Designing a nanobody against a HigB family toxin

The target was a type II toxin-antitoxin system HigB family toxin from Bradyrhizobium sp.: MVVIGTDIVERFFAERAGHRGIDAARAQYRAWLAIAEASEWRTPQDVKRSHPKASILKGGRVVFNIKANDYRLIALVQYRDGVLMIRFFGDHDDYDKVDAETV

The starting binder was a nanobody (VHH) of 123 residues: QVQLQESGGGLVQAGSSLRLACAATGSTFQIPDAGWYRQAPGKQRGMVAIITSSGKLKYADSVKGRFTISRDNAKNTVYLQMNSLKPEDTATYYCHALVYKVGISGGYFYSYWGQGTQVTVSS

Co-folded model of the target and the binder:
């Protein structure tokens, strides 16, 4: 997949530099990014095979868990085009404040 | 409040070239990720070309070797050079940009779309 919107996630971690667990979370995000960039997800089932705990939503949205349940990454996946748009990245409390199907 | 304005569309004959431009205006920063999409009547909007914040490029298979996306950061403008145009390239072309929204505890992008520019290629 070509992944766009990575600056949102890198900014999130830069703003929290030195906080407990942030370096580990960033490492797990970058591991997720490496898998996504190496993958050719053509259907939501391909995403579920790669990430069984991912939530498949309406409108091409997928919710990934980063560092177990600590962080949510909401992606808009354009399966036909091989494009993944990162739409949101945040902790559990931040996630509760957004509509994952429309962000 | 970012606004995207496309220009450079028109009616041309097959084999012609066009250059589309997408200028970002408003209180925006540099556009980190941008792309061109197109929609023909009765079809879904599809990706034509993407340029990422790191400068990675992706093209639809139907336009590879004919179209080139580029960016001028000083002008905050994204271009699509379209060579060897075919009737199948007839569509409304939309500029798309992802812009980081500041001031939210979590981070998310605002997705911006231009109004579109018509490209019509006659045989």
């Amino acid at each position: 997949m070509v992944v766009i919107g990575t600056d949102i996630v890198e900014r999130f971690f830069a703003e929290r530099a030195g906080h407990r667990g942030i370096d580990a979370a960033r490492a797990q995000y970058r591991a997720w990014l490496a898998i996504a960039e190496a993958s050719e997800w053509r259907t939501p089932q391909d995403v579920k095979r790669s990430h069984p705990k991912a939530s498949i939503l309406k409108g091409g949205r997928v919710v990934f868990n980063i560092k177990a349940n600590d962080y949510r990454l909401i992606a808009l996946v354009q399966y036909r085009d091989g494009v993944l748009m990162i739409r949101f990245f945040g902790d559990h409390d931040d996630y509760d404040k957004v509509d994952a199907e429309t962000v | 409040q970012v606004q995207l304005q496309e220009s450079g569309g028109g009616l041309v004959q097959a084999g012609s070239s066009l250059r589309l431009a997408c200028a970002a205006t408003g209180s925006t920063f540099q556009i980190p990720d941008a792309g061109w999409y197109r929609q023909a009547p009765g079809k879904q909007r599809g990706m034509v070309a993407i340029i990422t914040s790191s400068g990675k490029l992706k093209y639809a298979d139907s336009v590879k070797g004919r179209f080139t996306i580029s960016r001028d950061n000083a002008k905050n403008t994204v271009y699509l050079q379209m060579n060897s145009l075919k009737p199948e390239d007839t569509a409304t072309y939309y500029c798309h940009a992802l812009v980081y929204k500041v001031g939210i505890s979590g981070g998310y992008f605002y997705s911006y779309w231009g109004q579109g520019t018509q490209v019509t290629v006659s045989s």

The site on the target combined strands, helices and loops. The strands supplied nonpolar side chains such as Val2, Ile4, Val83, Met85 and Phe88, along with the positively charged Arg87. Nearby helices presented Asp7, Ile8, Arg11, Phe12, Glu15, Arg16 and Glu37. The nanobody met this surface with its three CDR loops and part of its framework. Residues are numbered sequentially along each chain, without an antibody numbering scheme.

All structures and effects on binding described here came from a prediction model, and none was measured in a laboratory. Each design made one swap in the working design, meaning the best sequence up to that point, and was compared with it.

The first design was Tyr108Leu, in CDR3, where the tyrosine lay against the target's Phe88 and Val103. Predicted binding was about the same. Leucine reached both residues, although a backbone hydrogen bond from the binder's Gly106 to the target's Asp94 disappeared. This nonpolar patch apparently did not require an aromatic partner. The starting sequence remained the working design.

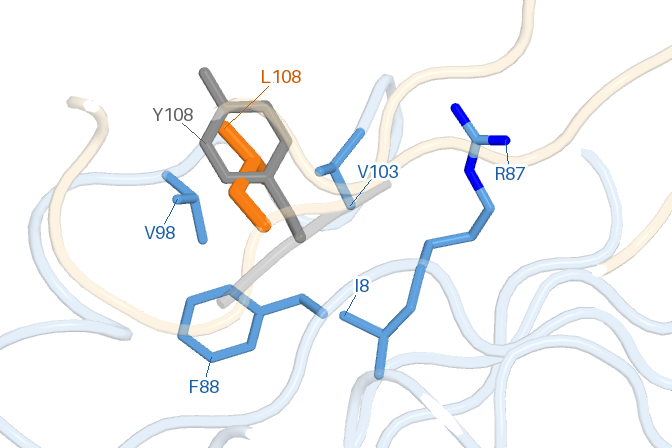
Tyr108Leu near the target's Phe88 and Val103, with the old side chain in gray, the new one in orange and target residues in blue. These views use one predicted model apiece and draw its polar contacts as dashes; some don't hold up in repeat predictions, and the text doesn't count them.

Tyr100Trp enlarged a CDR3 ring that rested on the target's Ile8 and Arg11. By the model, the nanobody was about as likely to bind as before. Tryptophan stayed against Arg11 but no longer met Ile8, so the larger ring seems to have found nothing extra to cover. Tyrosine was kept.

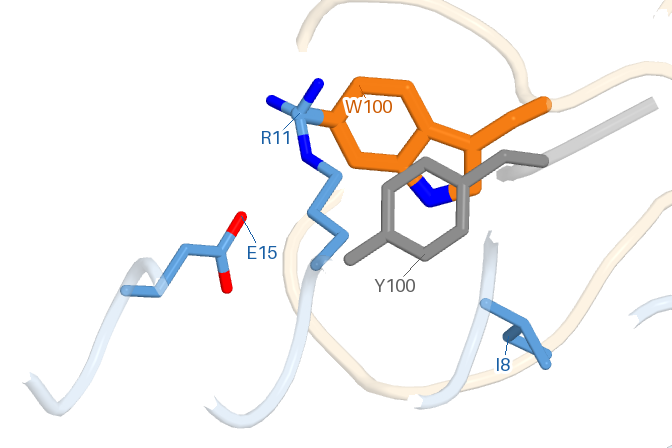
Tyr100Trp beside the target's Ile8, Arg11 and Glu15.

Tyr108Lys put a positive charge in place of the ring that touched the target's Phe88 and Val103. This made little difference to predicted binding, and the swap was set aside. Lysine held on to Val103, presumably through its hydrocarbon stem, but lost Phe88. The binder's Tyr37 also stopped leaning on the target's Gln78, and the Gly106 hydrogen bond was again absent. With both leucine and lysine tolerated, side chain identity at position 108 seemed to matter little.

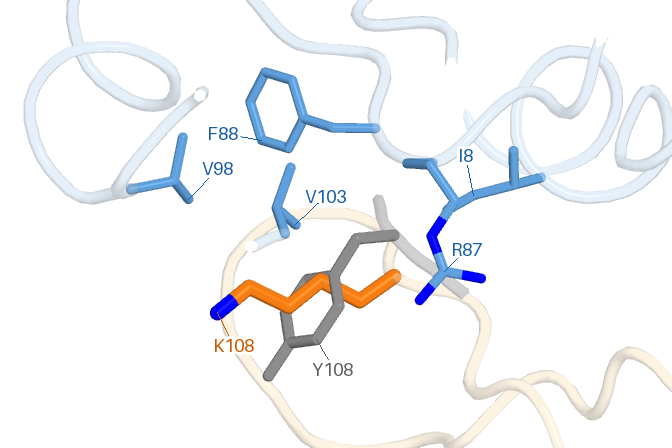
Tyr108Lys with the target's Phe88, Val98 and Val103.

In CDR2, Lys56Trp replaced a lysine that formed a salt bridge with the target's Glu37. Predicted binding was far weaker, and the swap was rejected. The model could not place the nanobody on the target with confidence, so there were no reliable new contacts to inspect. A bulky, rigid ring may fit poorly here. The swap changed both size and charge, however, so it could not show that the salt bridge itself was needed.

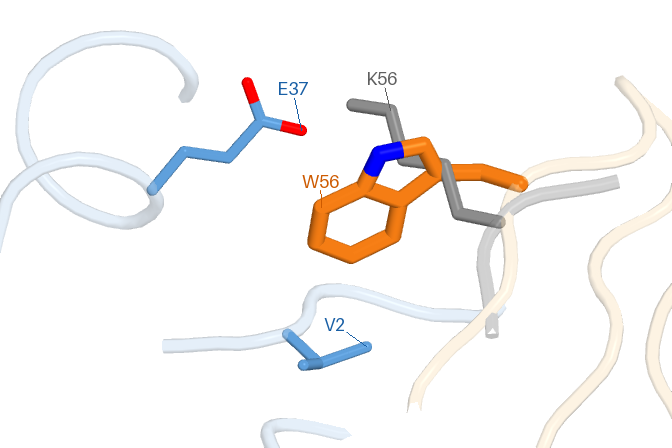
Lys56Trp with the target's Val2 and Glu37.

Tyr100Pro exchanged the aromatic ring lying on the target's Ile8 and Arg11 for a small residue that constrains the backbone. The model showed no real change in binding. Proline kept Ile8 and gave up Arg11, the reverse of tryptophan, and the Gly106 hydrogen bond dropped out. Neither side chain contact appeared indispensable by itself. The working design did not change.

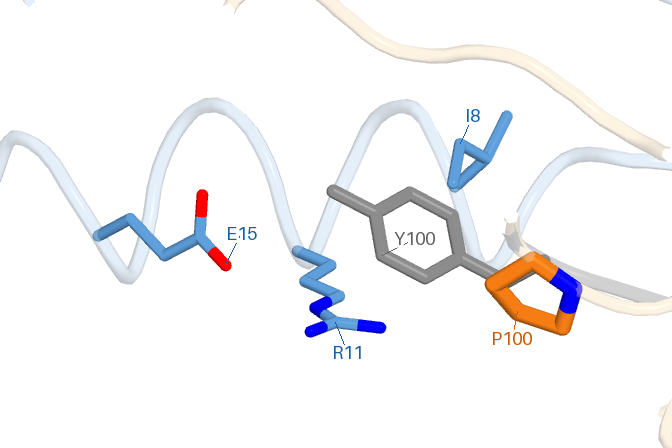
Tyr100Pro near the target's Ile8, Arg11 and Glu15.

Ile50Leu altered the branching of a CDR2 side chain that sat against the target's Val83. Predicted binding held level. Leucine made the same contact, as might be expected of an equally large nonpolar residue, and isoleucine stayed.

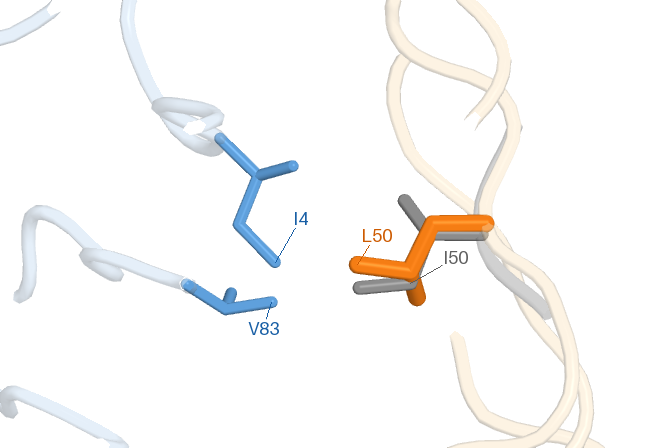
Ile50Leu next to the target's Ile4 and Val83.

Ser111Glu lengthened and charged a CDR3 residue that only grazed the target's Arg87. The nanobody became far more likely to bind, by the model. Glutamate formed a salt bridge with Arg87 and lay along the target's Met85. The interface also shifted around it: the binder's Ile50 reached the target's Val2, and its Phe109 met Met85 and Ile86. Lost were the nonpolar contacts of the binder's Tyr37 with Gln78 and His96 with Met85, and the Gly106 hydrogen bond. Glutamate probably suited this spot because its stem could cover the methionine while its acidic tip reached an arginine too distant for serine to engage. This became the working design.

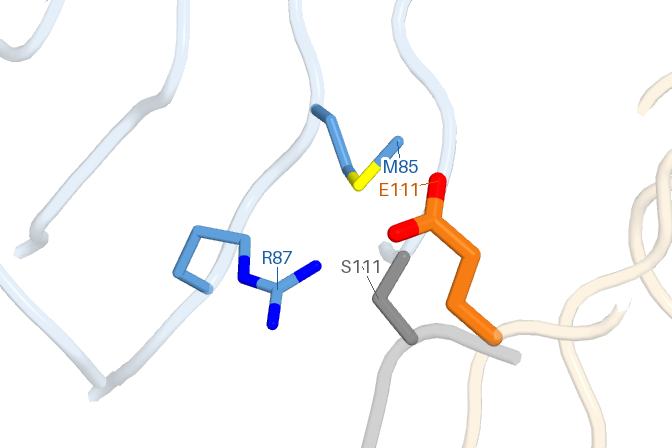
Ser111Glu with the target's Met85 and Arg87.

Glu111Arg reversed the charge of the residue that now touched the target's Met85 and paired with Arg87. Far weaker binding was predicted. The new arginine still lay against Met85 and also pressed against Arg87, bringing like charges together. Since the nonpolar contact survived, the likely cause was the switch from attraction to repulsion. Serine, glutamate and arginine together pointed to a preference for negative charge here, and Glu111 was retained.

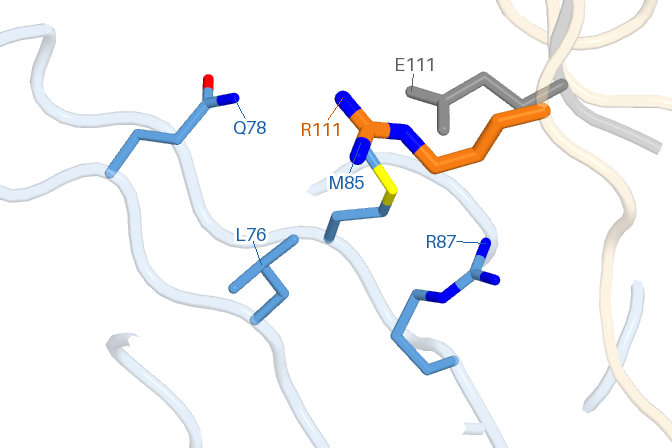
Glu111Arg among the target's Leu76, Gln78, Met85 and Arg87.

Ile50Gln introduced a polar side chain where isoleucine contacted the target's Val2 and Val83. The predicted chance of binding hardly moved. Glutamine touched Val2 and Ile4, while the binder's Met47 took up contact with Val83 and its Gly106 backbone hydrogen bonded to the target's Glu15. These small rearrangements may have offset one another. Position 50 had now tolerated both a nonpolar and a polar replacement, and it remained isoleucine.

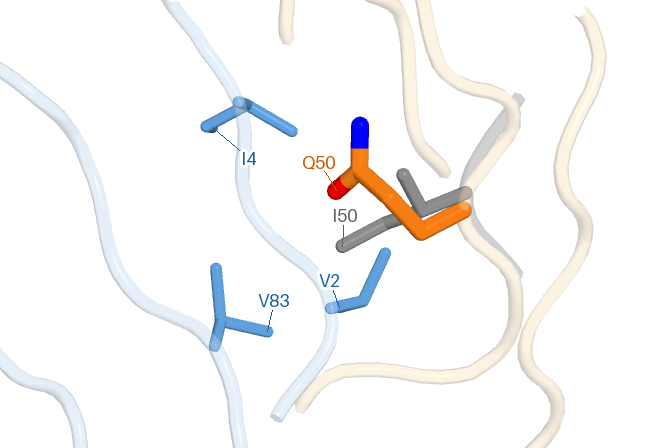
Ile50Gln beside the target's Val2, Ile4 and Val83.

Gly107Phe added a ring at a CDR3 position that had only slight contact with the target's Ile8 and Arg87. Predicted binding was essentially unchanged. Phenylalanine settled against Arg11, Phe12 and Glu15 on the target's helix, and the contacts do not explain why this brought no gain. Covering more surface did not automatically make a better design. Glycine was kept.

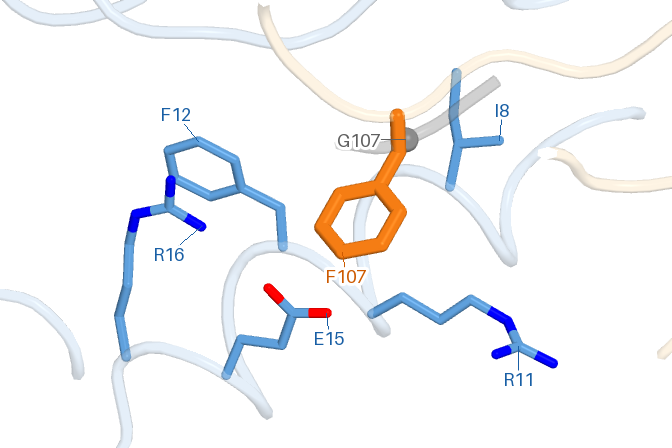
Gly107Phe near the target's Arg11, Phe12 and Glu15.

Phe109Tyr added a hydroxyl to a CDR3 ring that touched the target's Gly5, Met85, Ile86 and Arg87. By the model, binding was neither more nor less likely. Tyrosine traded Gly5 for Ile8 and hydrogen bonded to the backbone of Ile86, while the binder's Met47 gained contact with the target's Val83. A new hydrogen bond may only repay the cost of taking a polar group out of water. The swap was not carried forward.

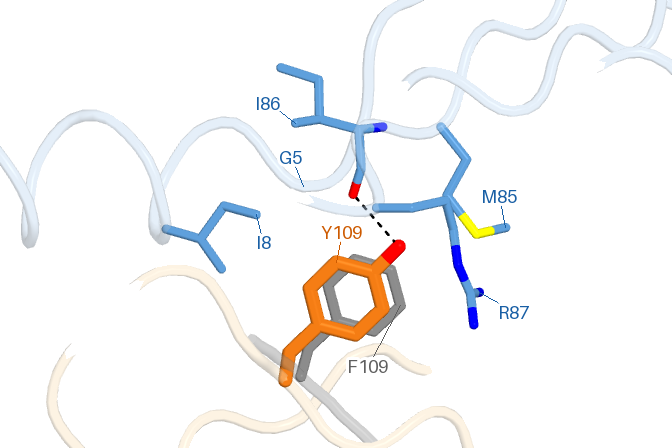
Phe109Tyr with the target's Gly5, Ile8, Met85, Ile86 and Arg87.

Lys56Asn put a short, neutral side chain in place of the CDR2 lysine paired with the target's Glu37. Predicted binding stayed where it was. Asparagine scarcely reached Glu37, so the salt bridge was dispensable, at least with Glu111 present. This suggested that the earlier trouble with tryptophan came from its bulk or shape more than from the missing charge. The working design kept lysine.

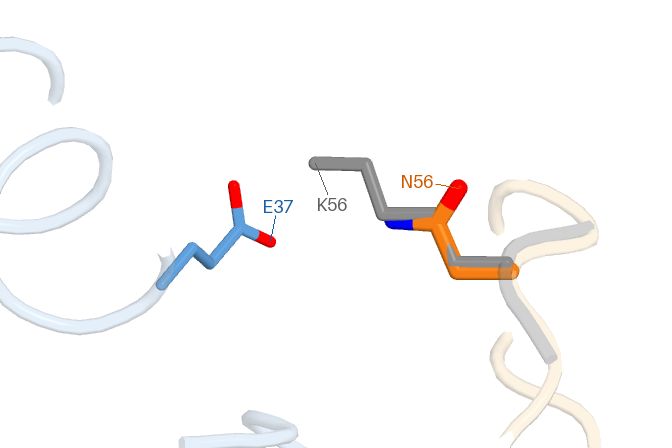
Lys56Asn opposite the target's Glu37.

Ser105Pro stiffened CDR3 at a residue that, in the working design, merely brushed the target's Glu15. The model gave much the same prospect of binding. Proline was just as marginal to the interface, which suggested that there was little to gain or lose from this exchange. Serine stayed.

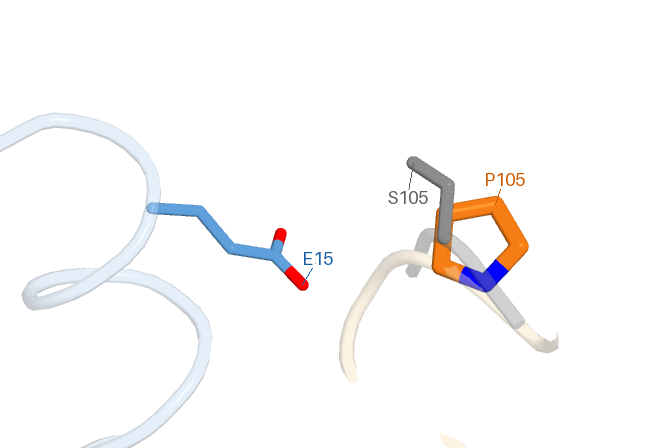
Ser105Pro near the target's Glu15.

Phe109Gly removed the whole side chain that lay against the target's Gly5, Met85, Ile86 and Arg87. Predicted binding was far stronger. The glycine backbone hydrogen bonded with Arg87, including a link between the two main chains that the starting design had shown but the working design lacked. Elsewhere in CDR3, the binder's Val102 came to rest on the target's Ile8 and Phe12, and the backbone of its Gly103 hydrogen bonded to the target's Arg16. A plausible reading is that a ring at 109, whether phenylalanine or tyrosine, kept the loop from its best fit, while glycine let it settle against both strand and helix. The working design now carried Phe109Gly/Ser111Glu.

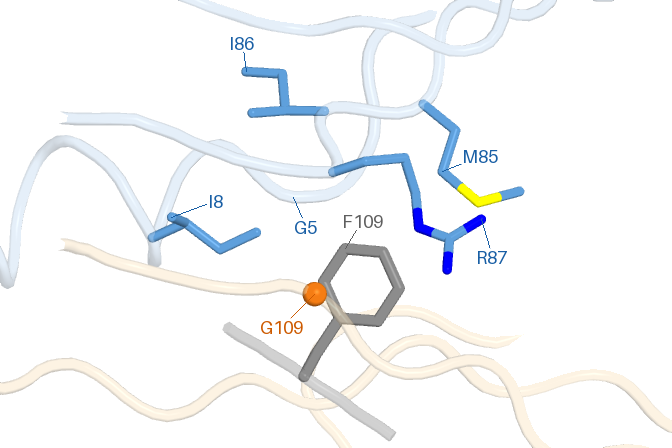
Phe109Gly with the target's Gly5, Ile8, Met85, Ile86 and Arg87.

Gly106Phe placed a ring at a CDR3 position lying loosely beside the target's Phe12, Arg16, Phe88, Phe89, Gly90 and Asp94. The result was less likely to bind, by the model. Phenylalanine contacted the target's Phe88, Asp94 and Val98. The binder's Pro32 and Leu98 also gained contact with the target's Asp7 and Ile8, respectively, and its Ser105 backbone bonded to Arg16. However, the binder's Val102 lost its hold on Ile8, Arg11 and Phe12. The ring probably reshaped the loop at the expense of a more useful contact, and the swap was dropped.

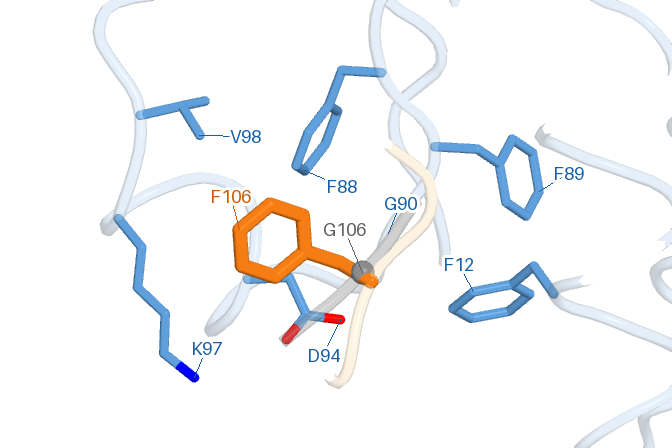
Gly106Phe near the target's Phe12, Phe88, Asp94 and Val98.

Gly106Leu put a branched, nonaromatic side chain on the same glycine, with its light contacts around the target's Phe12, Phe88 and Asp94. Predicted binding was weaker than for the working design. Leucine lay against the target's Arg11 and Glu15, and the binder's Val102 again came away from Ile8 and Phe12. The two replacements found different partners yet shared this loss, suggesting that glycine allowed a loop shape that seated Val102 on the helix. Gly106 was retained.

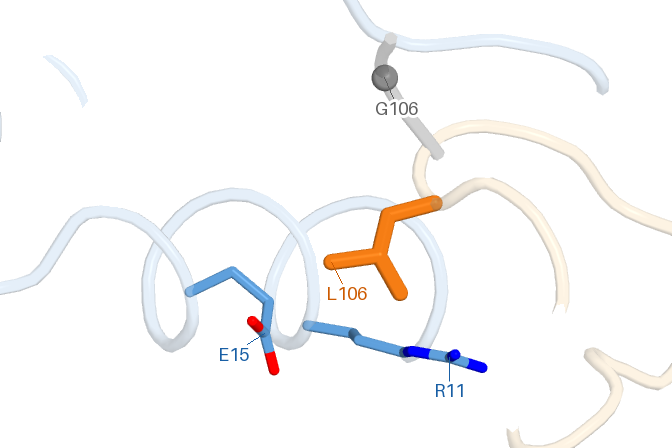
Gly106Leu with the target's Arg11 and Glu15, shown with the old binder laid onto the new pose.

The best design overall was Phe109Gly/Ser111Glu, with a confidently modelled interface and far stronger predicted binding than the start: QVQLQESGGGLVQAGSSLRLACAATGSTFQIPDAGWYRQAPGKQRGMVAIITSSGKLKYADSVKGRFTISRDNAKNTVYLQMNSLKPEDTATYYCHALVYKVGISGGYGYEYWGQGTQVTVSS

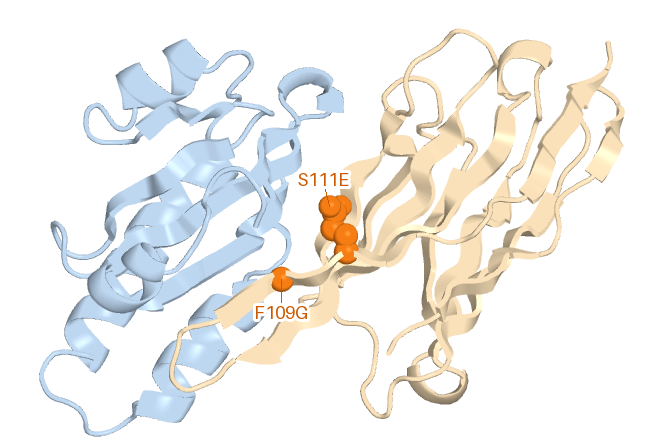
The whole final complex, with the target in pale blue, the binder in pale orange and the side chains that differ from the start as orange spheres.

Against this target, the predictions favored a CDR3 that fitted closely along the strand carrying Met85, Arg87 and Phe89. Binder position 111 called for an acidic side chain long enough to cover Met85 and pair with Arg87. Position 109 did best as glycine, its backbone bonding to Arg87 while that of the binder's Gly107 bonded to Phe89. Glycine was also favored at 106, apparently because it left the binder's nonpolar Val102 against the target's Ile8 and Phe12.

Around this core, the binder's Asp33 and Leu98 met the target's Ile4, its Ser53 bonded to Asp7, and framework residues Tyr37, Gln44, Arg45 and Met47 engaged Gln78, Arg80 and Asp81. These positions, like Val102, were never swapped, so their preferences remained untested. Binder positions 50, 100, 105, 107 and 108 accepted the replacements tried without predicted gain, and 56 did not need its charge. The predictions argued against a positive charge at 111, tryptophan at 56, and large side chains at 106 or aromatic rings at 109, even where those side chains made contacts of their own.